# Nanobody designs against an Amphi-Trp domain protein

The target is an Amphi-Trp domain-containing protein from Desulfobacteraceae bacterium IS3.

Target sequence: MSKSDKKEIHFEREMRTTEVVNYLELLIKSFKEGKIVVEQGDMLISLIPADVVAVEIEAKQKKRKAKLSIEVSWSGVDM

Starting nanobody, numbered sequentially along the chain: DVQLVESGGGLVQPGGSLRLSCAASGRSFGTNLFGWFRQAPGKAREFVVAITGSGDTVDAVSLEGRFTISRDNAKNTVYLQINSLRPEDTAVYYCASIEPSKGIQLLPEGRFKYWGQGTLVTVSS

Here is the predicted structure of the unmutated complex.
């Protein structure tokens, strides 16, 4: 991947609900440590959540599909 | 089955520099990720920097780029260069390692599988 001001990791796949639980448990541990380190292939991203973060939660229930999304975001201080 | 031995700790003055080494033994070195963690007196152990097999790195933003990780795969050794040392950098520094994921992994401290015993860095005037 190219070296630029932007690093991002994107991951989409089907997985069992039990595997999702494993990822969520690791995410909880990461938040409690005050930092989230993500590895994908040969790339690393380190995220440090702010003391206060924006949270967006969307839950949808339709006849044929359901969706739950949680988005957590924050901004850095130095611009 | 990787064994890690840190060295290079000691007493340094504020503003100084220090290079720590992490000698790795075993047969899975070139592809493993390595990280440095530190534990100051009375505090939880915290992430400092990490490096992948190909050399991509990430550090804790609060360290202001003063900490640089590198690796020498021919010597199976990982380094931590610490510049502009401050009294708050006093801590035991640990080297840690884990195999890379085939997909994606989150790496809280507890996910790192192999750990050294640590080397003490003391920064005092």
């Amino acid at each position: 991947m190219s070296k630029s001001d932007k690093k991002e990791i994107h991951f989409e796949r089907e997985m069992r609900t039990t595997e999702v639980v494993n990822y969520l448990e690791l995410l909880i541990k990461s938040f409690k440590e005050g930092k989230i380190v993500v590895e994908q292939g040969d790339m690393l991203i380190s995220l440090i959540p702010a003391d206060v973060v924006a949270v967006e939660i969307e839950a949808k229930q339709k006849k044929r599909k359901a969706k739950l999304s949680i988005e957590v975001s924050w901004s850095g201080v130095d611009m | 089955d990787v064994q890690l031995v840190e060295s290079g700790g000691g007493l340094v003055q504020p503003g100084g520099s220090l290079r720590l080494s992490c000698a790795a033994s075993g047969r899975s070195f070139g592809t493993n990720l390595f990280g440095w963690f530190r534990q100051a007196p009375g505090k939880a152990r915290e992430f400092v920097v990490a490096i992948t097999g190909s050399g991509d790195t990430v550090d804790a933003v609060s360290l202001e780029g003063r900490f640089t990780i590198s690796r020498d795969n021919a010597k199976n050794t990982v380094y931590l260069q610490i510049n502009s040392l401050r009294p708050e950098d006093t801590a035991v520094y640990y080297c840690a390692s884990i195999e890379p994921s085939k997909g994606i992994q989150l790496l809280p401290e507890g996910r790192f599988k192999y750990w050294g015993q640590g080397t003490l860095v003391t920064v005092s005037s």

Every structure here is a prediction, and every binding outcome is computed from those structures rather than measured.

## The CDR loops

Problem: What does L33H do in the binder's CDR1?

Solution: Predicted binding is reduced, so the start remains the working design. Leucine rests against target E39 and L44. Histidine hydrogen-bonds to E39 and the G41 backbone but leaves L44, and the polar gains may not repay that lost nonpolar contact.

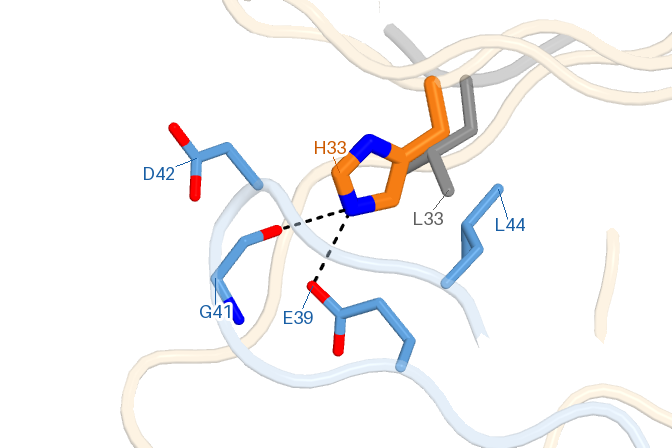
L33H beside target E39, G41, D42 and L44, with the old side chain gray, the new one orange and target residues blue. Dashes in these pictures mark polar contacts in a single prediction; the text goes by what most predictions agree on, which may be fewer bonds.

Problem: How does R111W in CDR3 fare?

Solution: It is predicted to impair binding severely and is dropped. Arginine lies against L26 on the target's helix, whereas the variant has no reliable placement. A rigid indole may not fit where a flexible chain does.

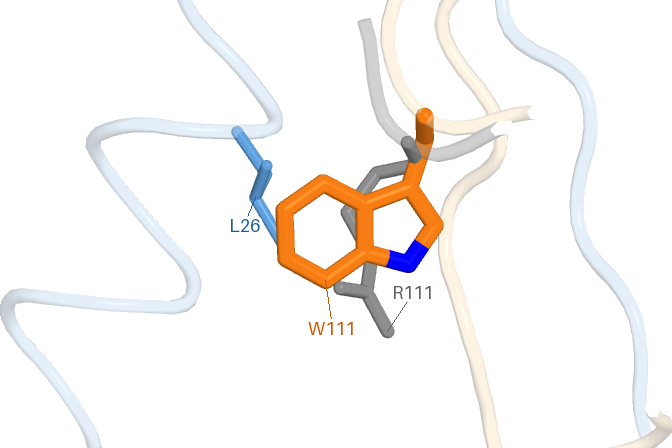
R111W with target L26.

Problem: What follows from G53Y in CDR2 together with P108A in CDR3?

Solution: The pair is computed to be highly unfavorable and is discarded. Binder G53 only grazes target D42, while P108 sits against target L26, K29 and S30. The variant cannot be docked with confidence. Crowding by tyrosine or loosening of the loop without proline could each be responsible.

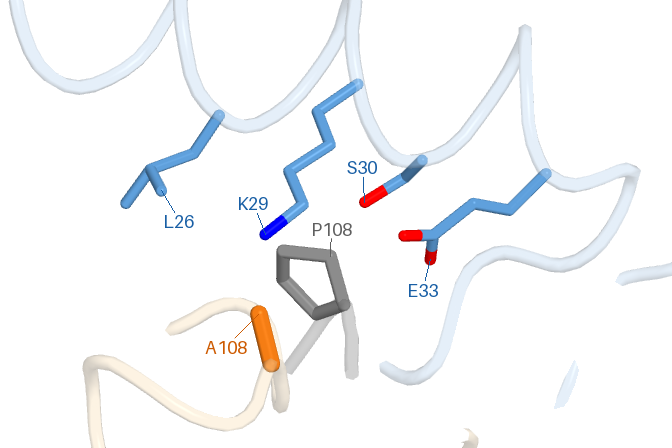
P108A with target L26, K29, S30 and E33.

Problem: What is the effect of Q105I in CDR3?

Solution: The modelled interaction gets much weaker, and glutamine stays. It lies along target E39, pairing backbone to backbone and adding a side-chain hydrogen bond. Isoleucine cannot supply the latter, which may explain why no dependable pose emerges.

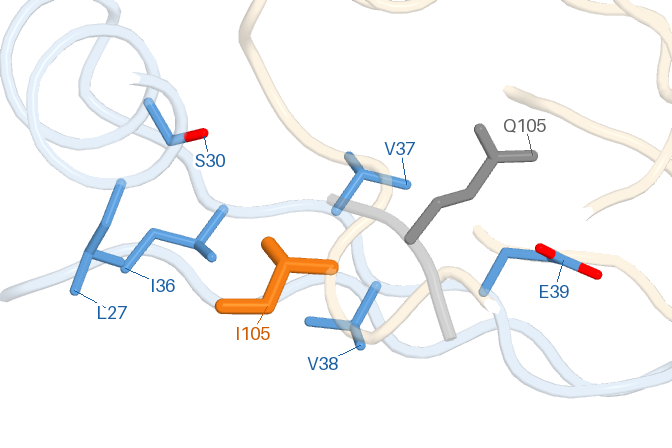
Q105I, with the variant laid onto the earlier design's pose, near target L27, S30, I36, V37, V38 and E39.

## CDR3 and CDR1 at the target's helix and strands

Problem: What happens with I104L in CDR3?

Solution: Predicted binding is improved, and L104 enters the working design. Isoleucine touches target I9, F11, Y23 and V38, with a backbone hydrogen bond to Y23. Leucine keeps all but I9. The contacts do not explain the gain, though its different branching may suit this hydrophobic patch.

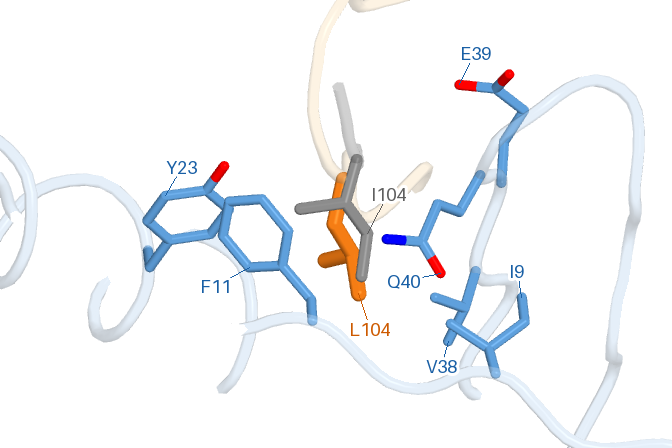
I104L among target I9, F11, Y23, V38, E39 and Q40.

Problem: How does the complex respond to L106F in CDR3?

Solution: The edit is predicted to stabilize the complex and is carried forward. Leucine meets target Y23, L26, L27 and V38. Phenylalanine retains these and reaches I36, probably filling the nonpolar space between helix and strand more completely.

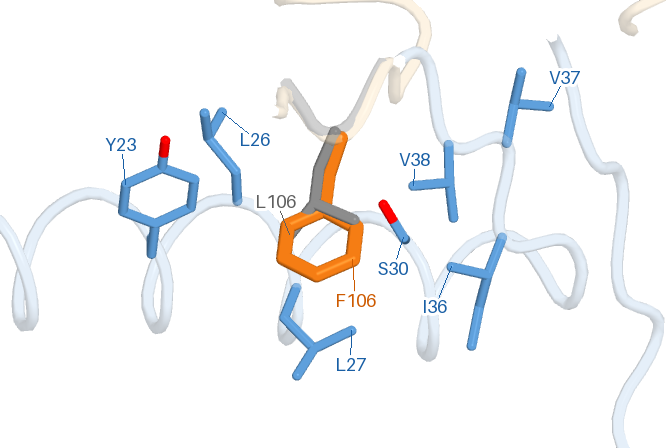
L106F among target Y23, L26, L27, S30, I36, V37 and V38.

Problem: What does L107Q do next door in CDR3?

Solution: It is predicted to impair binding, so leucine stays. Both residues pair with the backbone of target V37, but glutamine gives up side-chain packing there to touch target K29 and hydrogen-bond to E33. Binder D59 gains a salt bridge to target K35, while binder L33, F47 and T57 lose contacts. Nonpolar cover for V37 seems worth more than the new polar links.

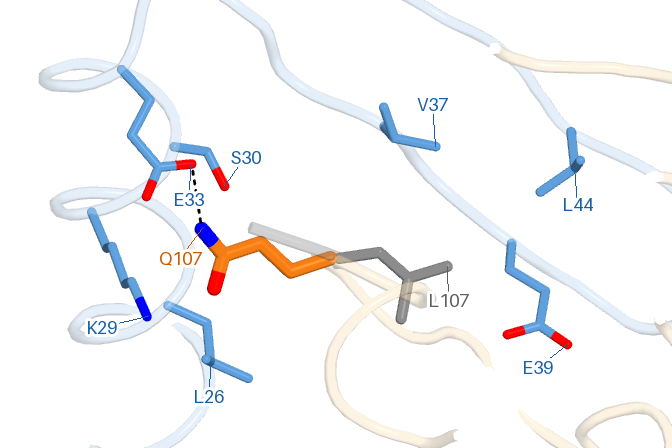
L107Q with target L26, K29, S30, E33, V37, E39 and L44.

Problem: How does L33H in CDR1 fare alongside binder L104 and F106?

Solution: Predicted binding is essentially unchanged, and L33 is retained. Histidine again exchanges contact with target L44 for a hydrogen bond to E39. Binder S101 also gains a bond to E39 as Q105 loses one. The exchange now seems to break even, so its cost apparently depends on the surrounding residues.

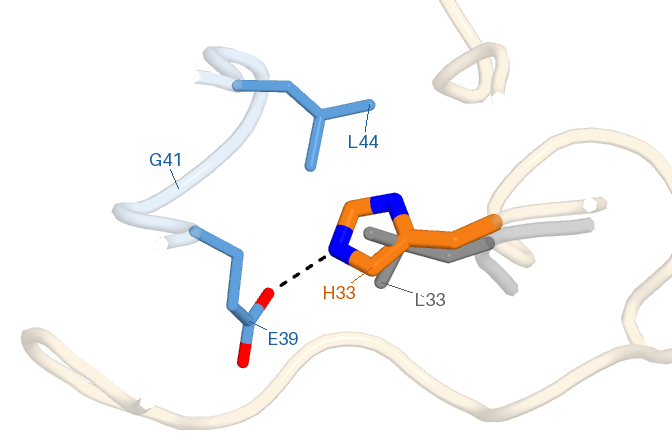
L33H with target E39, G41 and L44.

Problem: What comes of combining L104W and L107I in CDR3?

Solution: The modelled interaction becomes far weaker, and neither is kept. Tryptophan adds target I9 and Q40 to leucine's contacts, and isoleucine adds E39 while holding V37. However, binder L33 and the Q105 side chain lose their grip on E39. Extra bulk may displace these neighbors, though neither edit is tested alone.

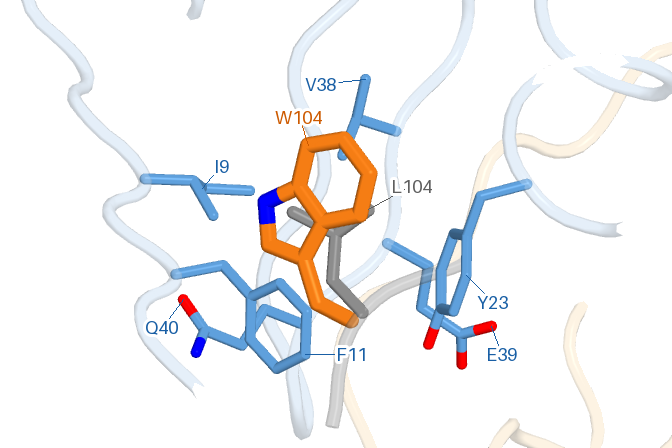
L104W among target I9, F11, Y23, V38, E39 and Q40.

## CDR2 and its neighboring loops

Problem: What results from D56S in CDR2 with P108V in CDR3?

Solution: Together they are predicted to destabilize the complex greatly and are set aside. Aspartate forms a salt bridge with target K7, touches M43 and hydrogen-bonds to the L44 backbone, whereas serine merely brushes D42 and L44. Valine keeps proline's contact with target K29 but loses L26. Either loss could contribute.

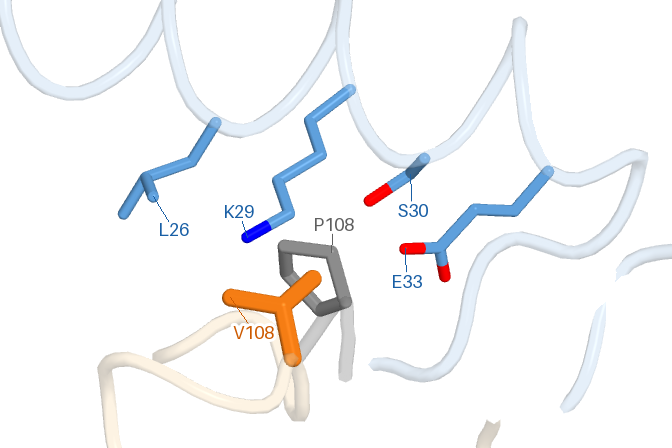
P108V with target L26, K29, S30 and E33.

Problem: What does S101D change in CDR3?

Solution: It is computed to be unfavorable, so serine remains. The backbone hydrogen bond to target E39 survives, and binder E46, T52 and G53 gain polar contacts. These do not account for the decline, but a new negative charge near E39 could be repelled.

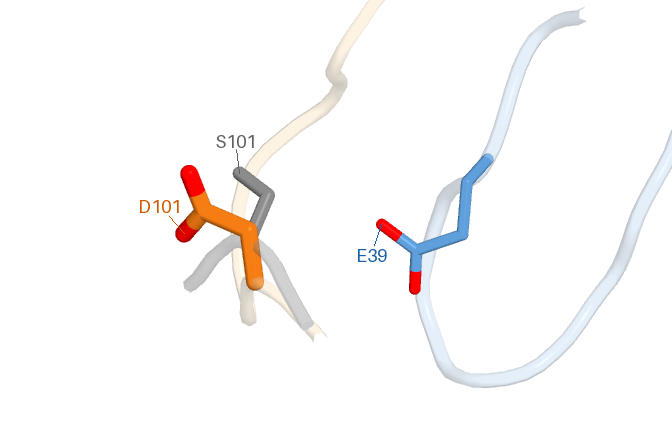
S101D with target E39.

Problem: How does T52Y in CDR2 turn out?

Solution: Predicted binding falls sharply, and the edit is dropped. Threonine nestles against target D42 and L44 and hydrogen-bonds to the D42 backbone. With tyrosine the pose is uncertain, perhaps because the ring is too large for this close approach.

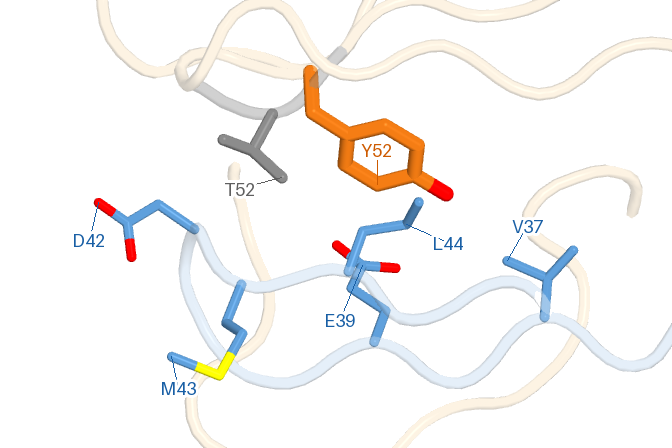
T52Y with target V37, E39, D42, M43 and L44.

Problem: What is the result of L33T in CDR1 plus F106Y in CDR3?

Solution: The modelled interaction gets weaker, leaving the working design as it is. Threonine replaces leucine's packing against target E39 and L44 with a hydrogen bond to E39, and binder S101 and Q105 lose contacts there. Tyrosine keeps phenylalanine's partners but brings a hydroxyl into largely nonpolar surroundings. The two effects cannot be separated.

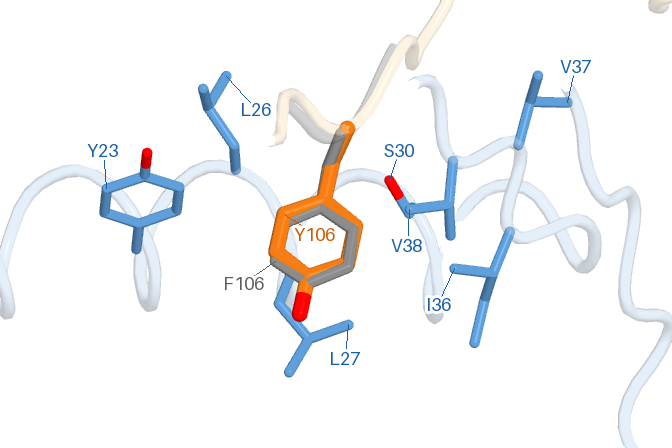
F106Y among target Y23, L26, L27, S30, I36, V37 and V38.

Problem: What happens when D56Y in CDR2 accompanies S101T in CDR3?

Solution: The combination is computed to be strongly unfavorable and is not adopted. Tyrosine lies against target M43 and L44 but lacks aspartate's K7 salt bridge and L44 backbone bond. Threonine loses serine's backbone bond to target E39, and binder T52, S54 and T57 also shed contacts. Both loops probably lose polar anchoring.

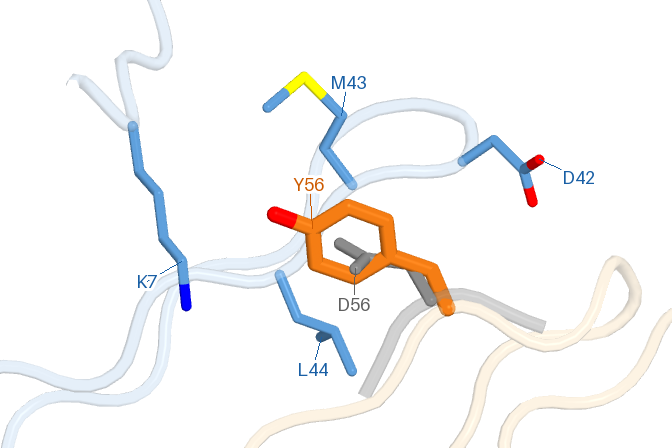
D56Y with target K7, D42, M43 and L44.

Problem: What does D56S in CDR2 do alone?

Solution: Predicted binding is reduced, and aspartate stays. Serine hydrogen-bonds to the backbone of target D42, while binder T52 loses its own bond there. The links to target K7, M43 and L44 disappear, suggesting that the charge matters. The decline is smaller than with P108V included, so that edit probably adds its own cost.

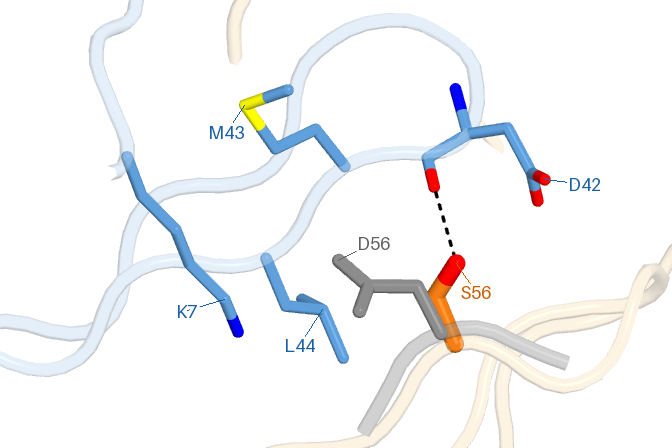
D56S with target K7, D42, M43 and L44.

## The edges of CDR3 and CDR2

Problem: What is the effect of P108W in CDR3?

Solution: It is predicted to destabilize the complex, so proline is kept. Tryptophan touches target L26 but leaves K29. Binder S101 and K102 gain backbone bonds, while Q105 loses its side-chain bond to target E39. Compact, rigid proline may position this loop better.

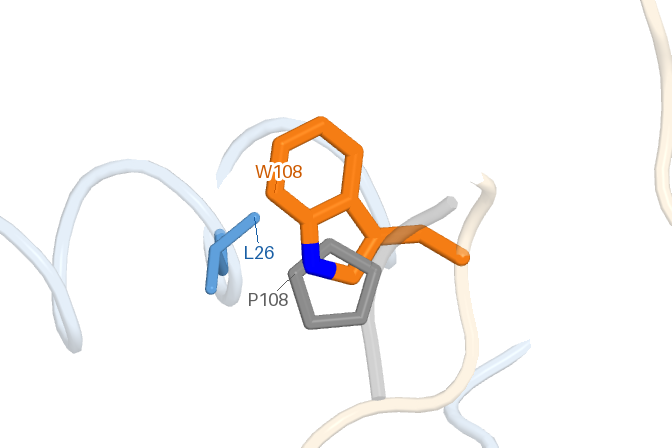
P108W near target L26, with the old binder laid onto the new pose.

Problem: How does E109I in CDR3 compare?

Solution: Predicted binding stays about level, and the edit is not taken up. Isoleucine preserves the backbone hydrogen bond to target E33 and adds packing against it, while binder T52, G53 and S54 gain bonds to target D42. Removing a negative charge beside E33 brings no clear benefit, so this contact may rely mainly on the backbone.

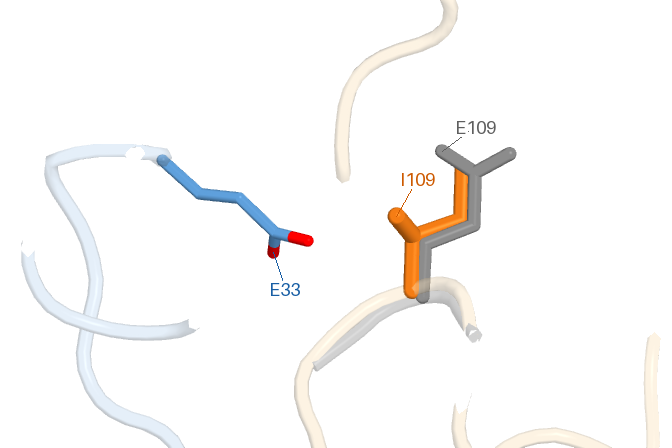
E109I with target E33.

Problem: What do A50Y and D59Y do together in CDR2?

Solution: They are predicted to improve binding, and both join the working design. Binder A50 and D59 scarcely reach target L44 and S46, respectively. Y50 now rests against target V37, while Y59 finds no lasting partner. Binder T52, G53 and S54 gain bonds to target D42, though these also appear with E109I, and L33, T57 and V58 lose contacts. Covering V37 is a plausible benefit, but neither edit is isolated.

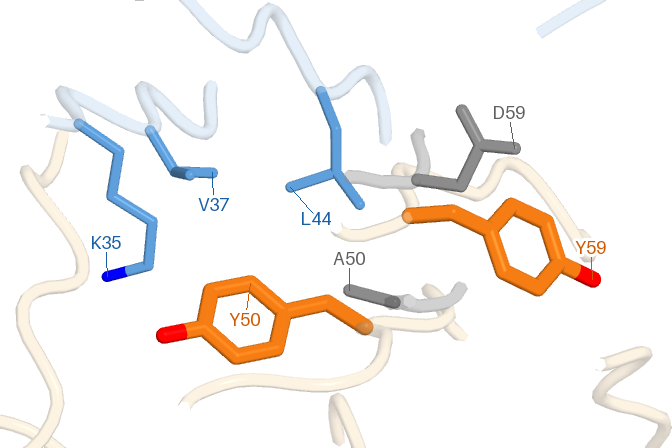
A50Y and D59Y with target K35, V37 and L44.

Problem: How do Q105H and E109H in CDR3 fare together?

Solution: Predicted binding is greatly reduced, and both are discarded. H105 keeps the backbone pairing with target E39 but loses glutamine's side-chain bond and packing, and binder S101 also lets go of E39. H109 holds target E33 much as isoleucine does. This points toward position 105, in line with Q105I, without proving it.

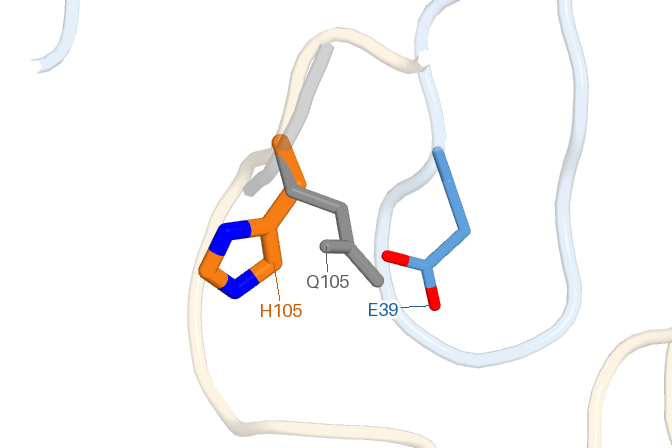
Q105H with target E39.

## The whole interface

The best design carries A50Y, D59Y, I104L and L106F. Its predicted binding is much stronger than that of the start, and its interface is modelled with confidence.

Final sequence: DVQLVESGGGLVQPGGSLRLSCAASGRSFGTNLFGWFRQAPGKAREFVVYITGSGDTVYAVSLEGRFTISRDNAKNTVYLQINSLRPEDTAVYYCASIEPSKGLQFLPEGRFKYWGQGTLVTVSS

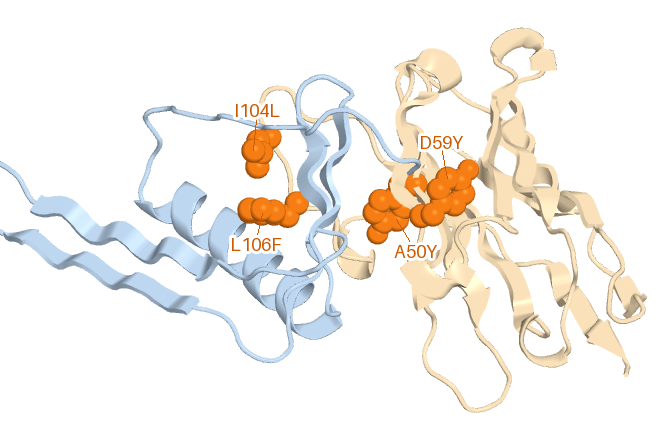
The final complex, with the target pale blue, the binder pale orange and side chains that differ from the start as orange spheres.

The predictions favor a CDR3 that pairs with the target's strand while filling the hydrophobic space beside its helix. Binder position 104 suits leucine against target F11, Y23 and V38, and position 106 suits phenylalanine, which reaches I36. Binder Q105 and L107 pair their backbones with target E39 and V37, with glutamine supplying a side-chain hydrogen bond and leucine nonpolar cover. Binder P108 and R111 are best retained against target L26, while position 109 tolerates isoleucine.

In CDR2, the models favor small residues at 52 to 54 around target D42 and aspartate at 56 opposite target K7. Tyrosines at 50 and 59 are favored as a pair, with only Y50 in steady contact. In CDR1, no replacement tried outperforms L33.

The predictions argue against large rings at binder positions 52, 108 and 111, an acid at 101, and replacing D56 or Q105. Trading nonpolar packing for extra hydrogen bonds brings no computed gain at either 33 or 107.